# Side-chain recognition between a minibinder and a Photorhabdus DUF2147 protein

The target, a DUF2147 domain-containing protein from Photorhabdus: MVRKIFSILIGIISISHSYTSFASYTSSLETEKFIITINVLCSEGEVTCDDVVYTGIRKKDSATLTLKGKTLNKNCKTGTCNLYGYEFINRGTTYTIYLDGILEITQGNKLLLSEIGKWNSQ

The starting design, a minibinder of 80 residues: GKEDFSEAELAELRQQVKAIAFVLADDLSEEQVRREFRKFVEENFSPAEQEVLMIFLDEYQRRERERLAALHRRLGGGAQ

The two are predicted to dock like this:
Amino acid sequence: MVRKIFSILIGIISISHSYTSFASYTSSLETEKFIITINVLCSEGEVTCDDVVYTGIRKKDSATLTLKGKTLNKNCKTGTCNLYGYEFINRGTTYTIYLDGILEITQGNKLLLSEIGKWNSQ
Amino acid sequence: GKEDFSEAELAELRQQVKAIAFVLADDLSEEQVRREFRKFVEENFSPAEQEVLMIFLDEYQRRERERLAALHRRLGGGAQ
């Protein structure tokens, strides 16, 4: 039966796609030099998250970078625990994205880049 | 060399190269990236790690040249 063959193929594809944990939300930030996607993979209702994925595309030449990180929150002792950004640490190199749209990249104490972007509506 | 590290440690070192080179390569030549990268790794990594990181930077830059060359061939597909 042709239907059985298609079902098996669709099932395999579906299983593969189900391993791409959909974030509780995704945000997109565009700066002059980069197109950035932030993918927060924690469960709905969690205010903090240690499972955040940065995906960056350099506009100049389409180079890509993927980093893992976490949310940045403040006032967690008061219970508000407000999100103010995302942080992706790779030993001595840190990518920080603030909710106001600033991308900051530091290496030790040295600022490598500071660039303002615009969050896309979706 | 590389034999001194586990696969997980090598993957982490490759990620370090990508994280640094991705931002540096936007404004700098390959030689300038190499100089700045060396300064960073000398301050933040062990001598054994430094050796591997410099090898991985060379691999990264070679792959980027190959990627860009392939991209140019596709976009210049109208070039006869």
């Amino acid at each position: 039966m042709v239907r059985k063959i298609f079902s098996i193929l669709i099932g395999i594809i579906s299983i593969s796609h189900s391993y791409t944990s959909f974030a509780s939300y995704t945000s997109s930030l565009e700066t002059e030099k980069f197109i950035i996607t932030i993918n927060v993979l924690c469960s709905e209702g969690e205010v903090t998250c240690d499972d955040v994925v940065y995906t960056g595309i350099r506009k100049k030449d389409s180079a890509t970078l993927t980093l893992k990180g976490k949310t940045l929150n403040k006032n967690c002792k008061t219970g508000t625990c407000n999100l103010y950004g995302y942080e992706f640490i790779n030993r001595g190199t840190t990518y920080t994205i603030y909710l106001d749209g600033i991308l900051e990249i530091t290496q030790g104490n040295k600022l490598l880049l500071s660039e303002i972007g615009k969050w896309n509506s979706q | 060399g590389k034999e001194d590290f586990s696969e997980a440690e090598l993957a982490e070192l490759r990620q370090q190269v990508k994280a640094i080179a991705f931002v540096l390569a936007d404004d700098l030549s390959e030689e300038q990236v190499r100089r700045e990268f060396r300064k960073f790794v000398e301050e933040n990594f062990s001598p054994a790690e430094q050796e591997v990181l410099m090898i991985f930077l060379d691999e990264y830059q070679r792959r980027e040249r190959e990627r860009l060359a392939a991209l140019h061939r596709r976009l210049g597909g109208g070039a006869q």

The site lay across the target's strands and their adjoining loops. Its middle was largely nonpolar, formed by Phe34, Ala63, Leu65, Tyr95, Ile105 and Leu113, while Lys33, Arg58, Lys60, Asp61, Arg91 and Lys110 supplied a charged, mostly positive border. The binder laid its first helix over this surface, and its second and third helices reached the edges.

All structures and outcomes described here were computed, and none rests on a measurement of affinity.

## 1. p.Phe22Leu

Computed binding went down with p.Phe22Leu in the binder's first helix, so the starting design was retained. The phenylalanine ring had lain against target Phe34 and the strand segments Gly56 to Arg58 and Ala63 to Leu65. Leucine kept the backbone hydrogen bond to Arg58 but reached only Phe34, Arg58 and Ala63. Although also hydrophobic, it probably covered this patch less well than a broad, flat ring.

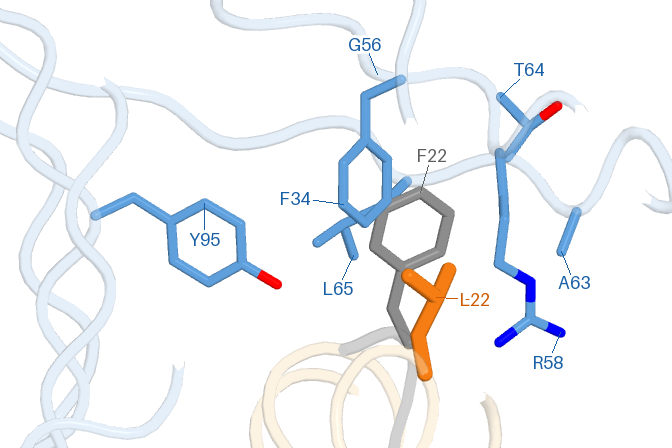
Binder p.Phe22Leu, with the old side chain in gray, the new one in orange, and target residues including Phe34, Arg58 and Ala63 in blue. Throughout, dashed lines are the polar contacts of just the one model drawn; the text follows the consensus of the predictions, so the two can differ.

## 2. p.Leu13Phe

The calculation favored p.Leu13Phe, and this first-helix mutation was carried forward. Leucine had made no lasting contact with the target, whereas phenylalanine just grazed target Arg91. An aromatic face can associate with arginine's guanidinium group, which may have helped, though so light a contact left the explanation uncertain.

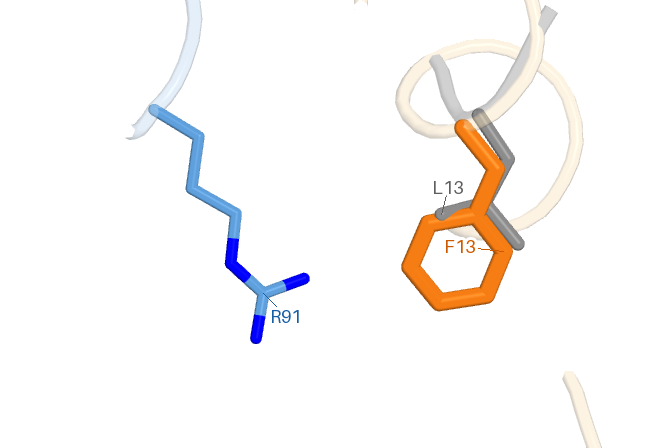
Binder p.Leu13Phe beside target Arg91.

## 3. p.Leu24Lys

The first-helix mutation p.Leu24Lys was expected to reduce affinity greatly relative to the best design so far, and was dropped. Lysine rested against target Leu112, which leucine had only brushed, and the salt bridge from binder Glu36 to target Lys110 disappeared. Closer contact probably could not repay the cost of placing a positive charge beside a hydrocarbon side chain on an already basic surface.

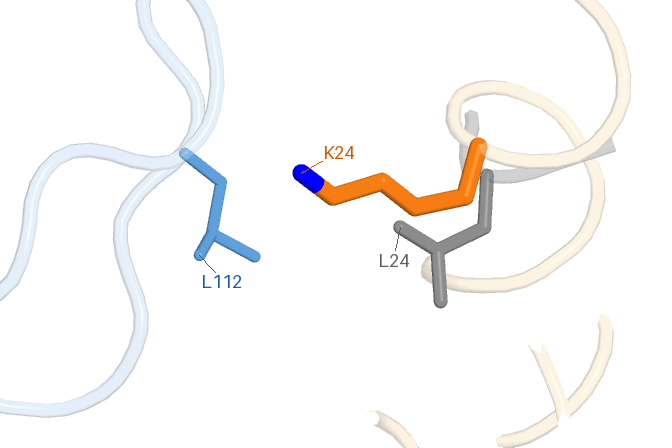
Binder p.Leu24Lys beside target Leu112.

## 4. p.Glu64Ala

With p.Glu64Ala in the third helix, computed binding fell sharply, and glutamate was retained. The variant could not be placed reliably on the target. In the best design so far, binder Glu64 sat near the like-charged target Asp61, which did not explain the loss. In the starting complex, however, it had also formed a salt bridge with target Arg58, suggesting that its charge was useful there.

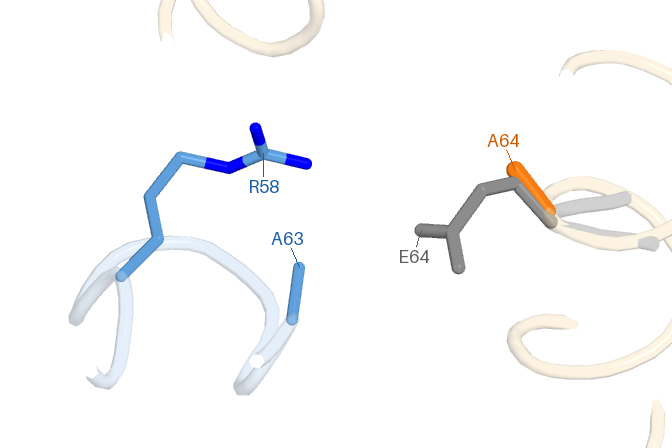
Binder p.Glu64Ala, laid onto the earlier design's pose, with target Arg58 and Ala63.

## 5. p.Gln16Ser

Computed binding went up with p.Gln16Ser, which joined Phe13 in the best design so far. Glutamine had leaned from the first helix onto target Arg91, while serine only skimmed Asn90 and Arg91. A new salt bridge appeared between binder Glu12 and that arginine. The shorter side chain may have left room for the charges to pair, trading its own contact for a better one nearby.

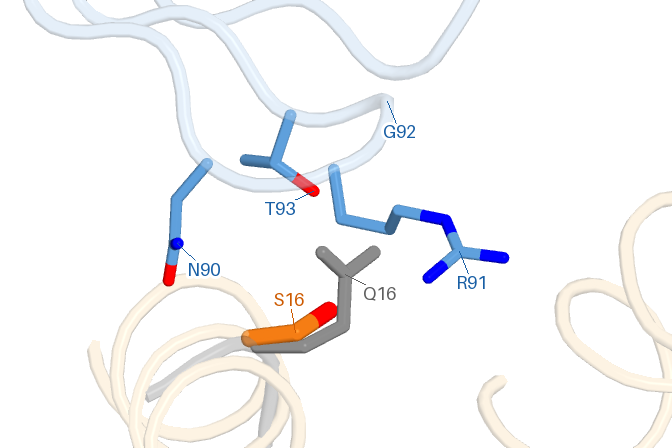
Binder p.Gln16Ser with target Asn90, Arg91, Gly92 and Thr93.

## 6. p.Arg67Leu

The calculation strongly disfavored p.Arg67Leu in the third helix, and it was set aside. Arginine had formed a salt bridge with target Asp61, hydrogen-bonded to that residue's backbone and lain against target Ala63. Leucine held no persistent contact. Those lost interactions apparently outweighed any relief from removing a positive charge near target Arg58.

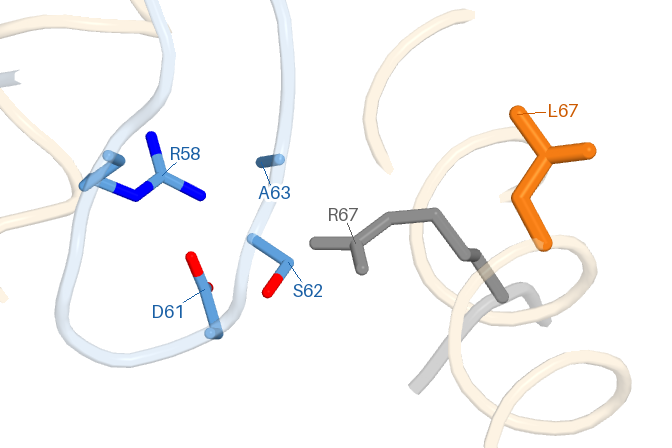
Binder p.Arg67Leu with target Arg58, Asp61, Ser62 and Ala63.

## 7. p.Ile20Ala

The mutation p.Ile20Ala was expected to enhance affinity, and it was kept alongside Phe13 and Ser16. Isoleucine had pressed on target Thr93, whereas alanine made only glancing contact with Thr93 and Gln107. Its neighbors along the first helix gained: Ser16 hydrogen-bonded to the backbone of target Asn90, Ala19 met the same residue, and Leu24 settled against target Leu112. Removing bulk plausibly let the helix seat more closely.

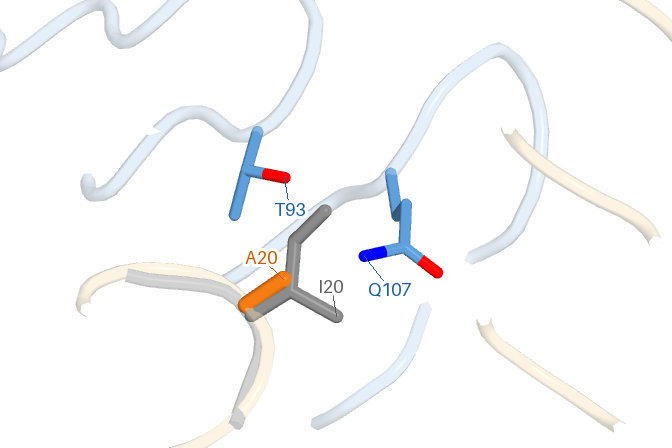
Binder p.Ile20Ala with target Thr93 and Gln107.

## 8. p.Val23Tyr

A large drop in computed binding followed p.Val23Tyr in the first helix, so valine stayed. Tyrosine preserved valine's contacts with target Ile105 and Leu113 and added Phe34. However, binder Ala19 shifted from target Asn90 and Thr93 to Leu65 and Tyr95, and binder Leu24 left target Leu112. The ring seemed too large to fit without displacing the helix.

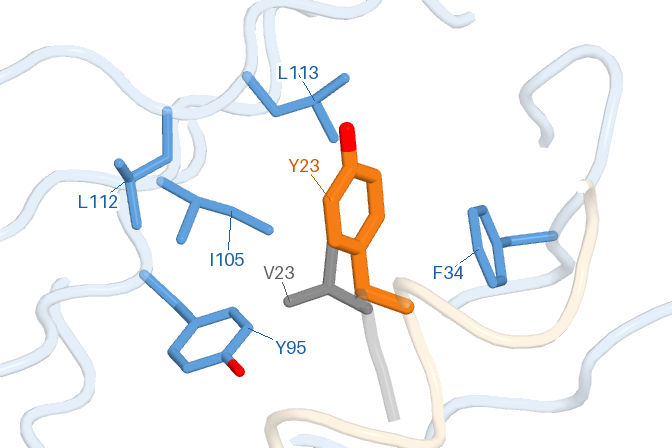
Binder p.Val23Tyr among target Phe34, Tyr95, Ile105, Leu112 and Leu113.

## 9. p.Phe22Val

The mutation p.Phe22Val was heavily disfavored by the calculation and was not kept. Phenylalanine had spanned target Phe34, Ile57, Arg58, Ala63 to Leu65, and Tyr95, but the variant yielded no dependable bound structure. Valine was probably too short to fill this space, and its branching next to the backbone also suits a helix poorly.

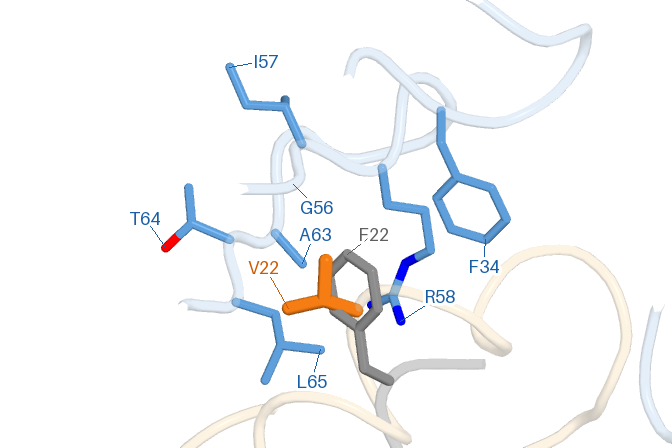
Binder p.Phe22Val, laid onto the earlier design's pose, with target residues including Phe34, Arg58 and Leu65.

## 10. p.Asp26Tyr

Computed binding was essentially unchanged by p.Asp26Tyr, and the first helix kept its aspartate. Tyrosine gave up the salt bridge to target Lys33 but still lay against Lys33 and Arg58. It also preserved the backbone hydrogen bond to target Lys60 and added packing there. Contact between the ring and these long side chains may have offset the lost charge pair.

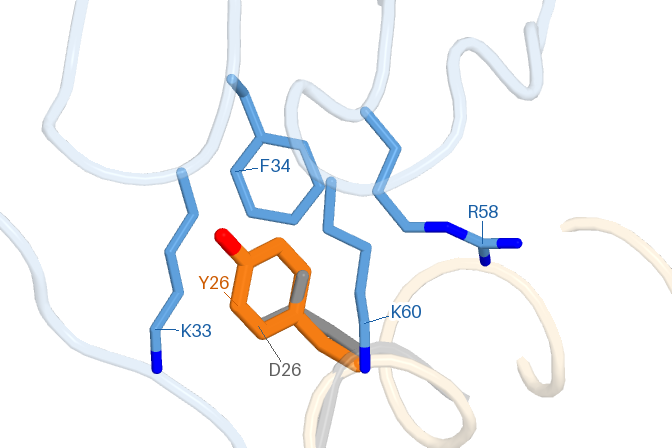
Binder p.Asp26Tyr with target Lys33, Phe34, Arg58 and Lys60.

## 11. p.Ala79Gly

The calculation was indifferent to p.Ala79Gly, which was not carried forward. This position lay in the binder's C-terminal tail, where neither residue engaged the target consistently. Removing a methyl group there presumably had little bearing on the interface.

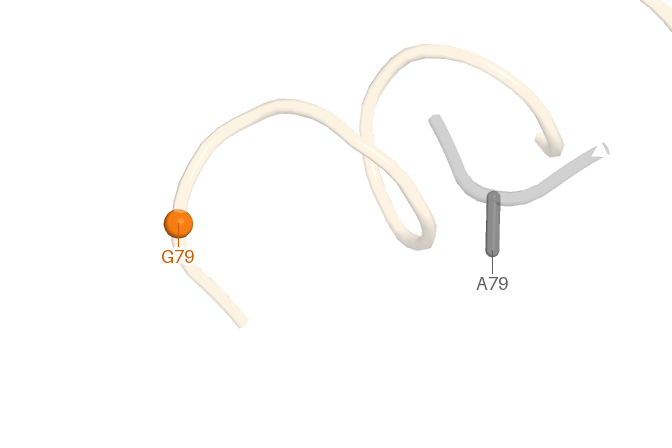
Binder p.Ala79Gly, with the old binder laid onto the new pose and no target residue near enough to draw.

## 12. p.Phe40Ile

In the second helix, p.Phe40Ile was expected to reduce affinity, and it was discarded. Phenylalanine had covered target Gly92 and Gln107, whereas isoleucine met Gln107 and Lys110. New contacts from binder Gln15 and Ser16 to the target's Asn90 to Thr93 segment did not compensate. A flat ring may have fitted better against the exposed backbone at the glycine.

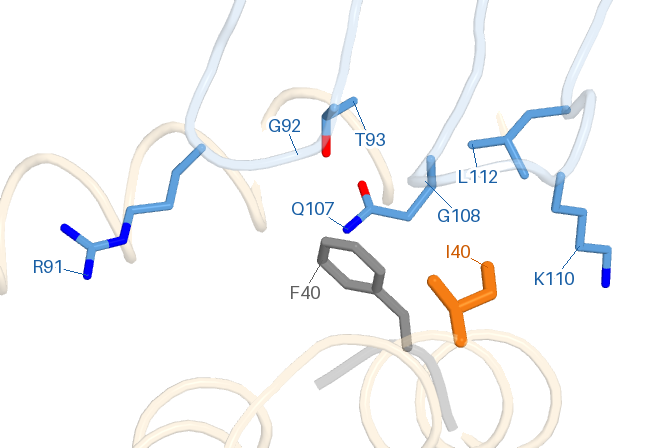
Binder p.Phe40Ile with target residues including Gly92, Gln107 and Lys110.

## 13. p.Phe45Asp

Computed binding went down steeply with p.Phe45Asp, leaving the best design so far in place. From the loop after the second helix, phenylalanine had rested on target Arg91. Aspartate could in principle pair with arginine, but no trustworthy placement of the variant emerged. The ring may have been needed to support the arginine, the binder's own fold, or both.

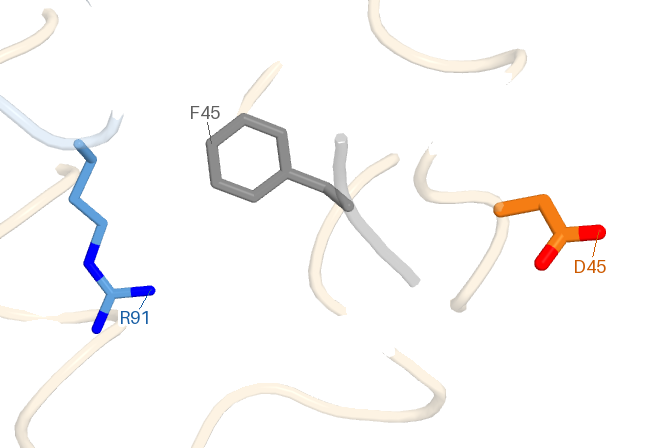
Binder p.Phe45Asp, laid onto the earlier design's pose, beside target Arg91.

## 14. p.Phe22Asp

The mutation p.Phe22Asp was expected to reduce affinity severely and was rejected. Phenylalanine had fitted among target Phe34, Leu65, Tyr95 and their neighbors, whereas the variant's binding geometry remained uncertain. Even with target Arg58 nearby, a small carboxylate was probably a poor occupant, since it would have to shed water to enter a largely nonpolar space.

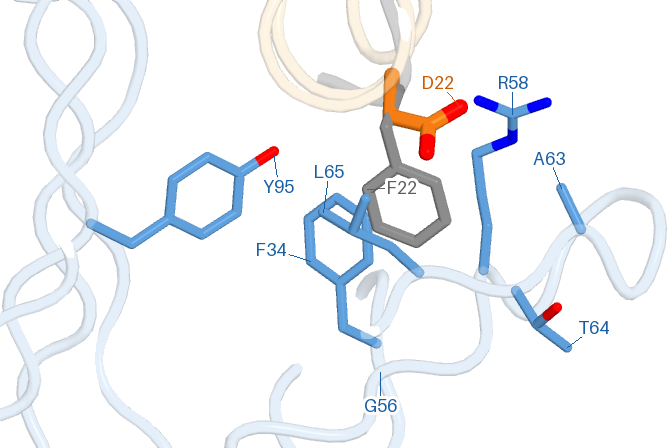
Binder p.Phe22Asp, laid onto the earlier design's pose, with target residues including Phe34, Arg58 and Tyr95.

## 15. p.Phe22Tyr

With p.Phe22Tyr, computed binding stayed about level, and phenylalanine was retained. Tyrosine preserved most of the ring's packing and added hydrogen bonds to the backbone of target Ile57 and Arg58. These may only have repaid the cost of taking its hydroxyl out of water. Set beside leucine, valine and aspartate, the result pointed to the aromatic ring as the important feature.

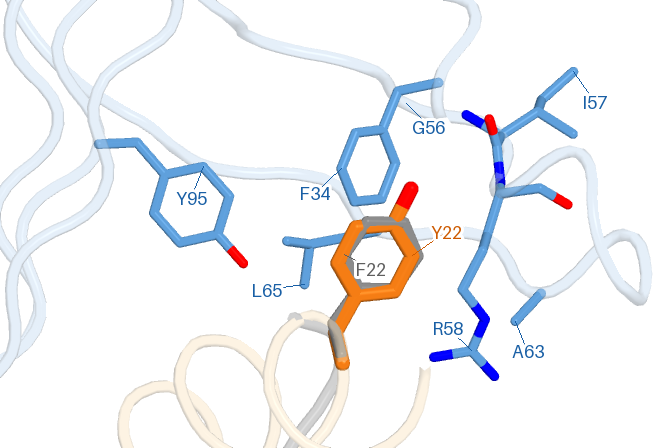
Binder p.Phe22Tyr with target residues including Phe34, Ile57, Arg58 and Tyr95.

## 16. p.Ala20Leu

The calculation disfavored p.Ala20Leu, so alanine remained. Leucine pressed on target Gln107, which alanine had scarcely reached. Meanwhile, binder Ser16 lost its hydrogen bond to target Asn90, binder Phe22 left target Ile57, and binder Phe40 left target Gly92. As with isoleucine earlier, bulk at this position appeared to come at the expense of surrounding contacts.

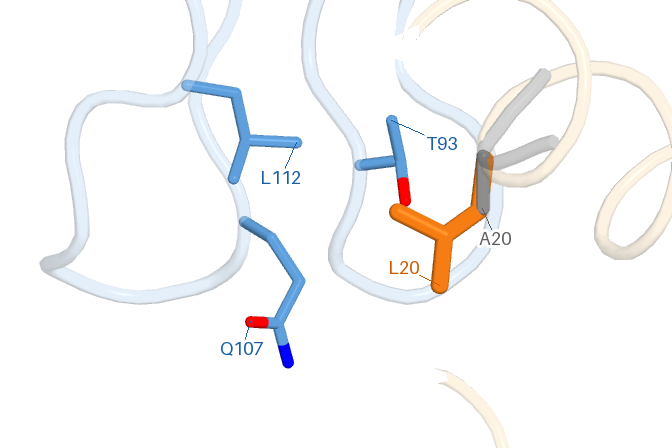
Binder p.Ala20Leu with target Thr93, Gln107 and Leu112.

## 17. p.Ala19Phe

The first-helix mutation p.Ala19Phe lowered computed binding greatly and was not adopted. Phenylalanine kept alanine's contacts with target Asn90, Thr93 and Tyr95 and extended to Leu67, Phe88 and Ile89. Yet binder Glu12 and Phe13 both lost hold of target Arg91, and binder Ser16 traded its hydrogen bond to the target's Asn90 backbone for one to the side chain. The ring probably disturbed the fit along this target loop.

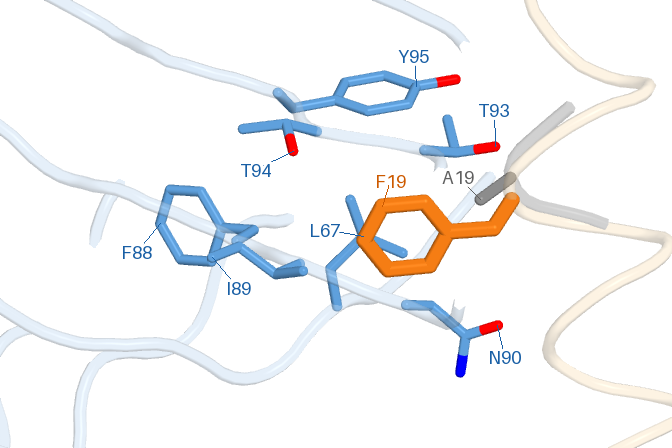
Binder p.Ala19Phe with target residues including Leu67, Phe88, Asn90 and Tyr95.

## 18. p.Asp27Asn

Expected affinity hardly moved with p.Asp27Asn in the first helix, and aspartate was kept. The salt bridge to target Lys33 gave way to faint contacts with Lys33 and Lys60, while the backbone of binder Ala25 gained a hydrogen bond to target Lys60. Either that bond compensated, or the peripheral charge pair had contributed little.

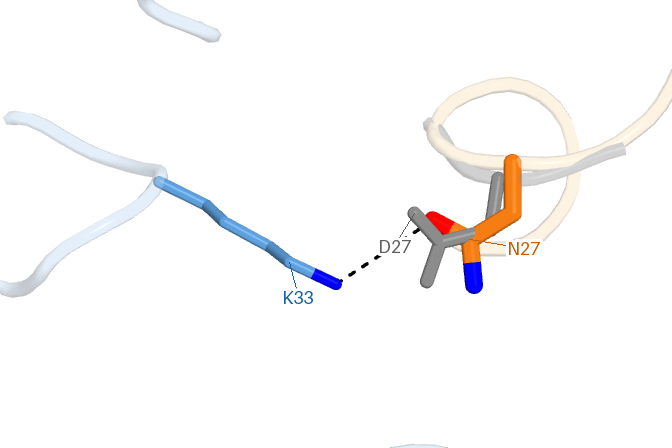
Binder p.Asp27Asn beside target Lys33.

## The resulting design and the target's preferences

The best design overall was design 7, which combined p.Leu13Phe, p.Gln16Ser and p.Ile20Ala. The calculation favored it over the start by a wide margin, and its interface was predicted with confidence.

Its sequence: GKEDFSEAELAEFRQSVKAAAFVLADDLSEEQVRREFRKFVEENFSPAEQEVLMIFLDEYQRRERERLAALHRRLGGGAQ

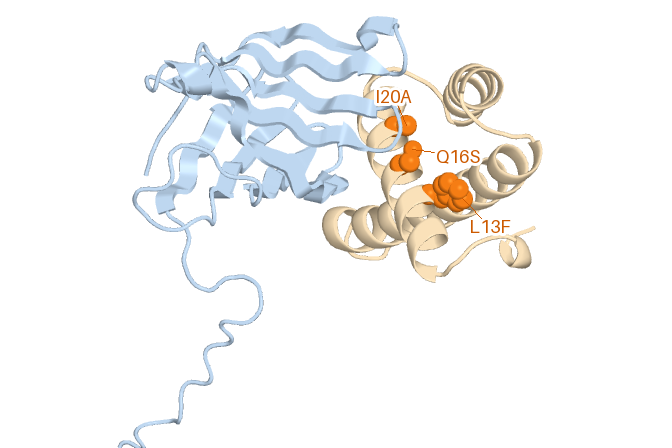
The whole final complex, with the target in pale blue, the binder in pale orange and the side chains that differ from the start as orange spheres.

The predictions favored a binder anchored by an aromatic ring at position 22, either phenylalanine or tyrosine, set among target Phe34, Arg58, Leu65 and Tyr95. Around it they preferred compact side chains: serine at 16, alanine at 19 and 20, and valine at 23. Nonpolar leucine at 24 suited target Leu112, while phenylalanines at 13, 40 and 45 suited the target loop bearing Arg91 and Gly92.

Among the charges tested, the calculation depended most on binder Glu64 and Arg67, which paired with target Arg58 and Asp61, respectively, in the final complex. Binder Asp26 and Asp27 each tolerated a neutral replacement.

The changes to avoid, by these predictions, were removing that pair of third-helix charges, giving up the rings at 22, 40 or 45, introducing charge at 22, 24 or 45, and adding bulk at 19, 20 or 23. At those last positions, a larger side chain touched more of the target but cost its neighbors contacts, and computed binding went down.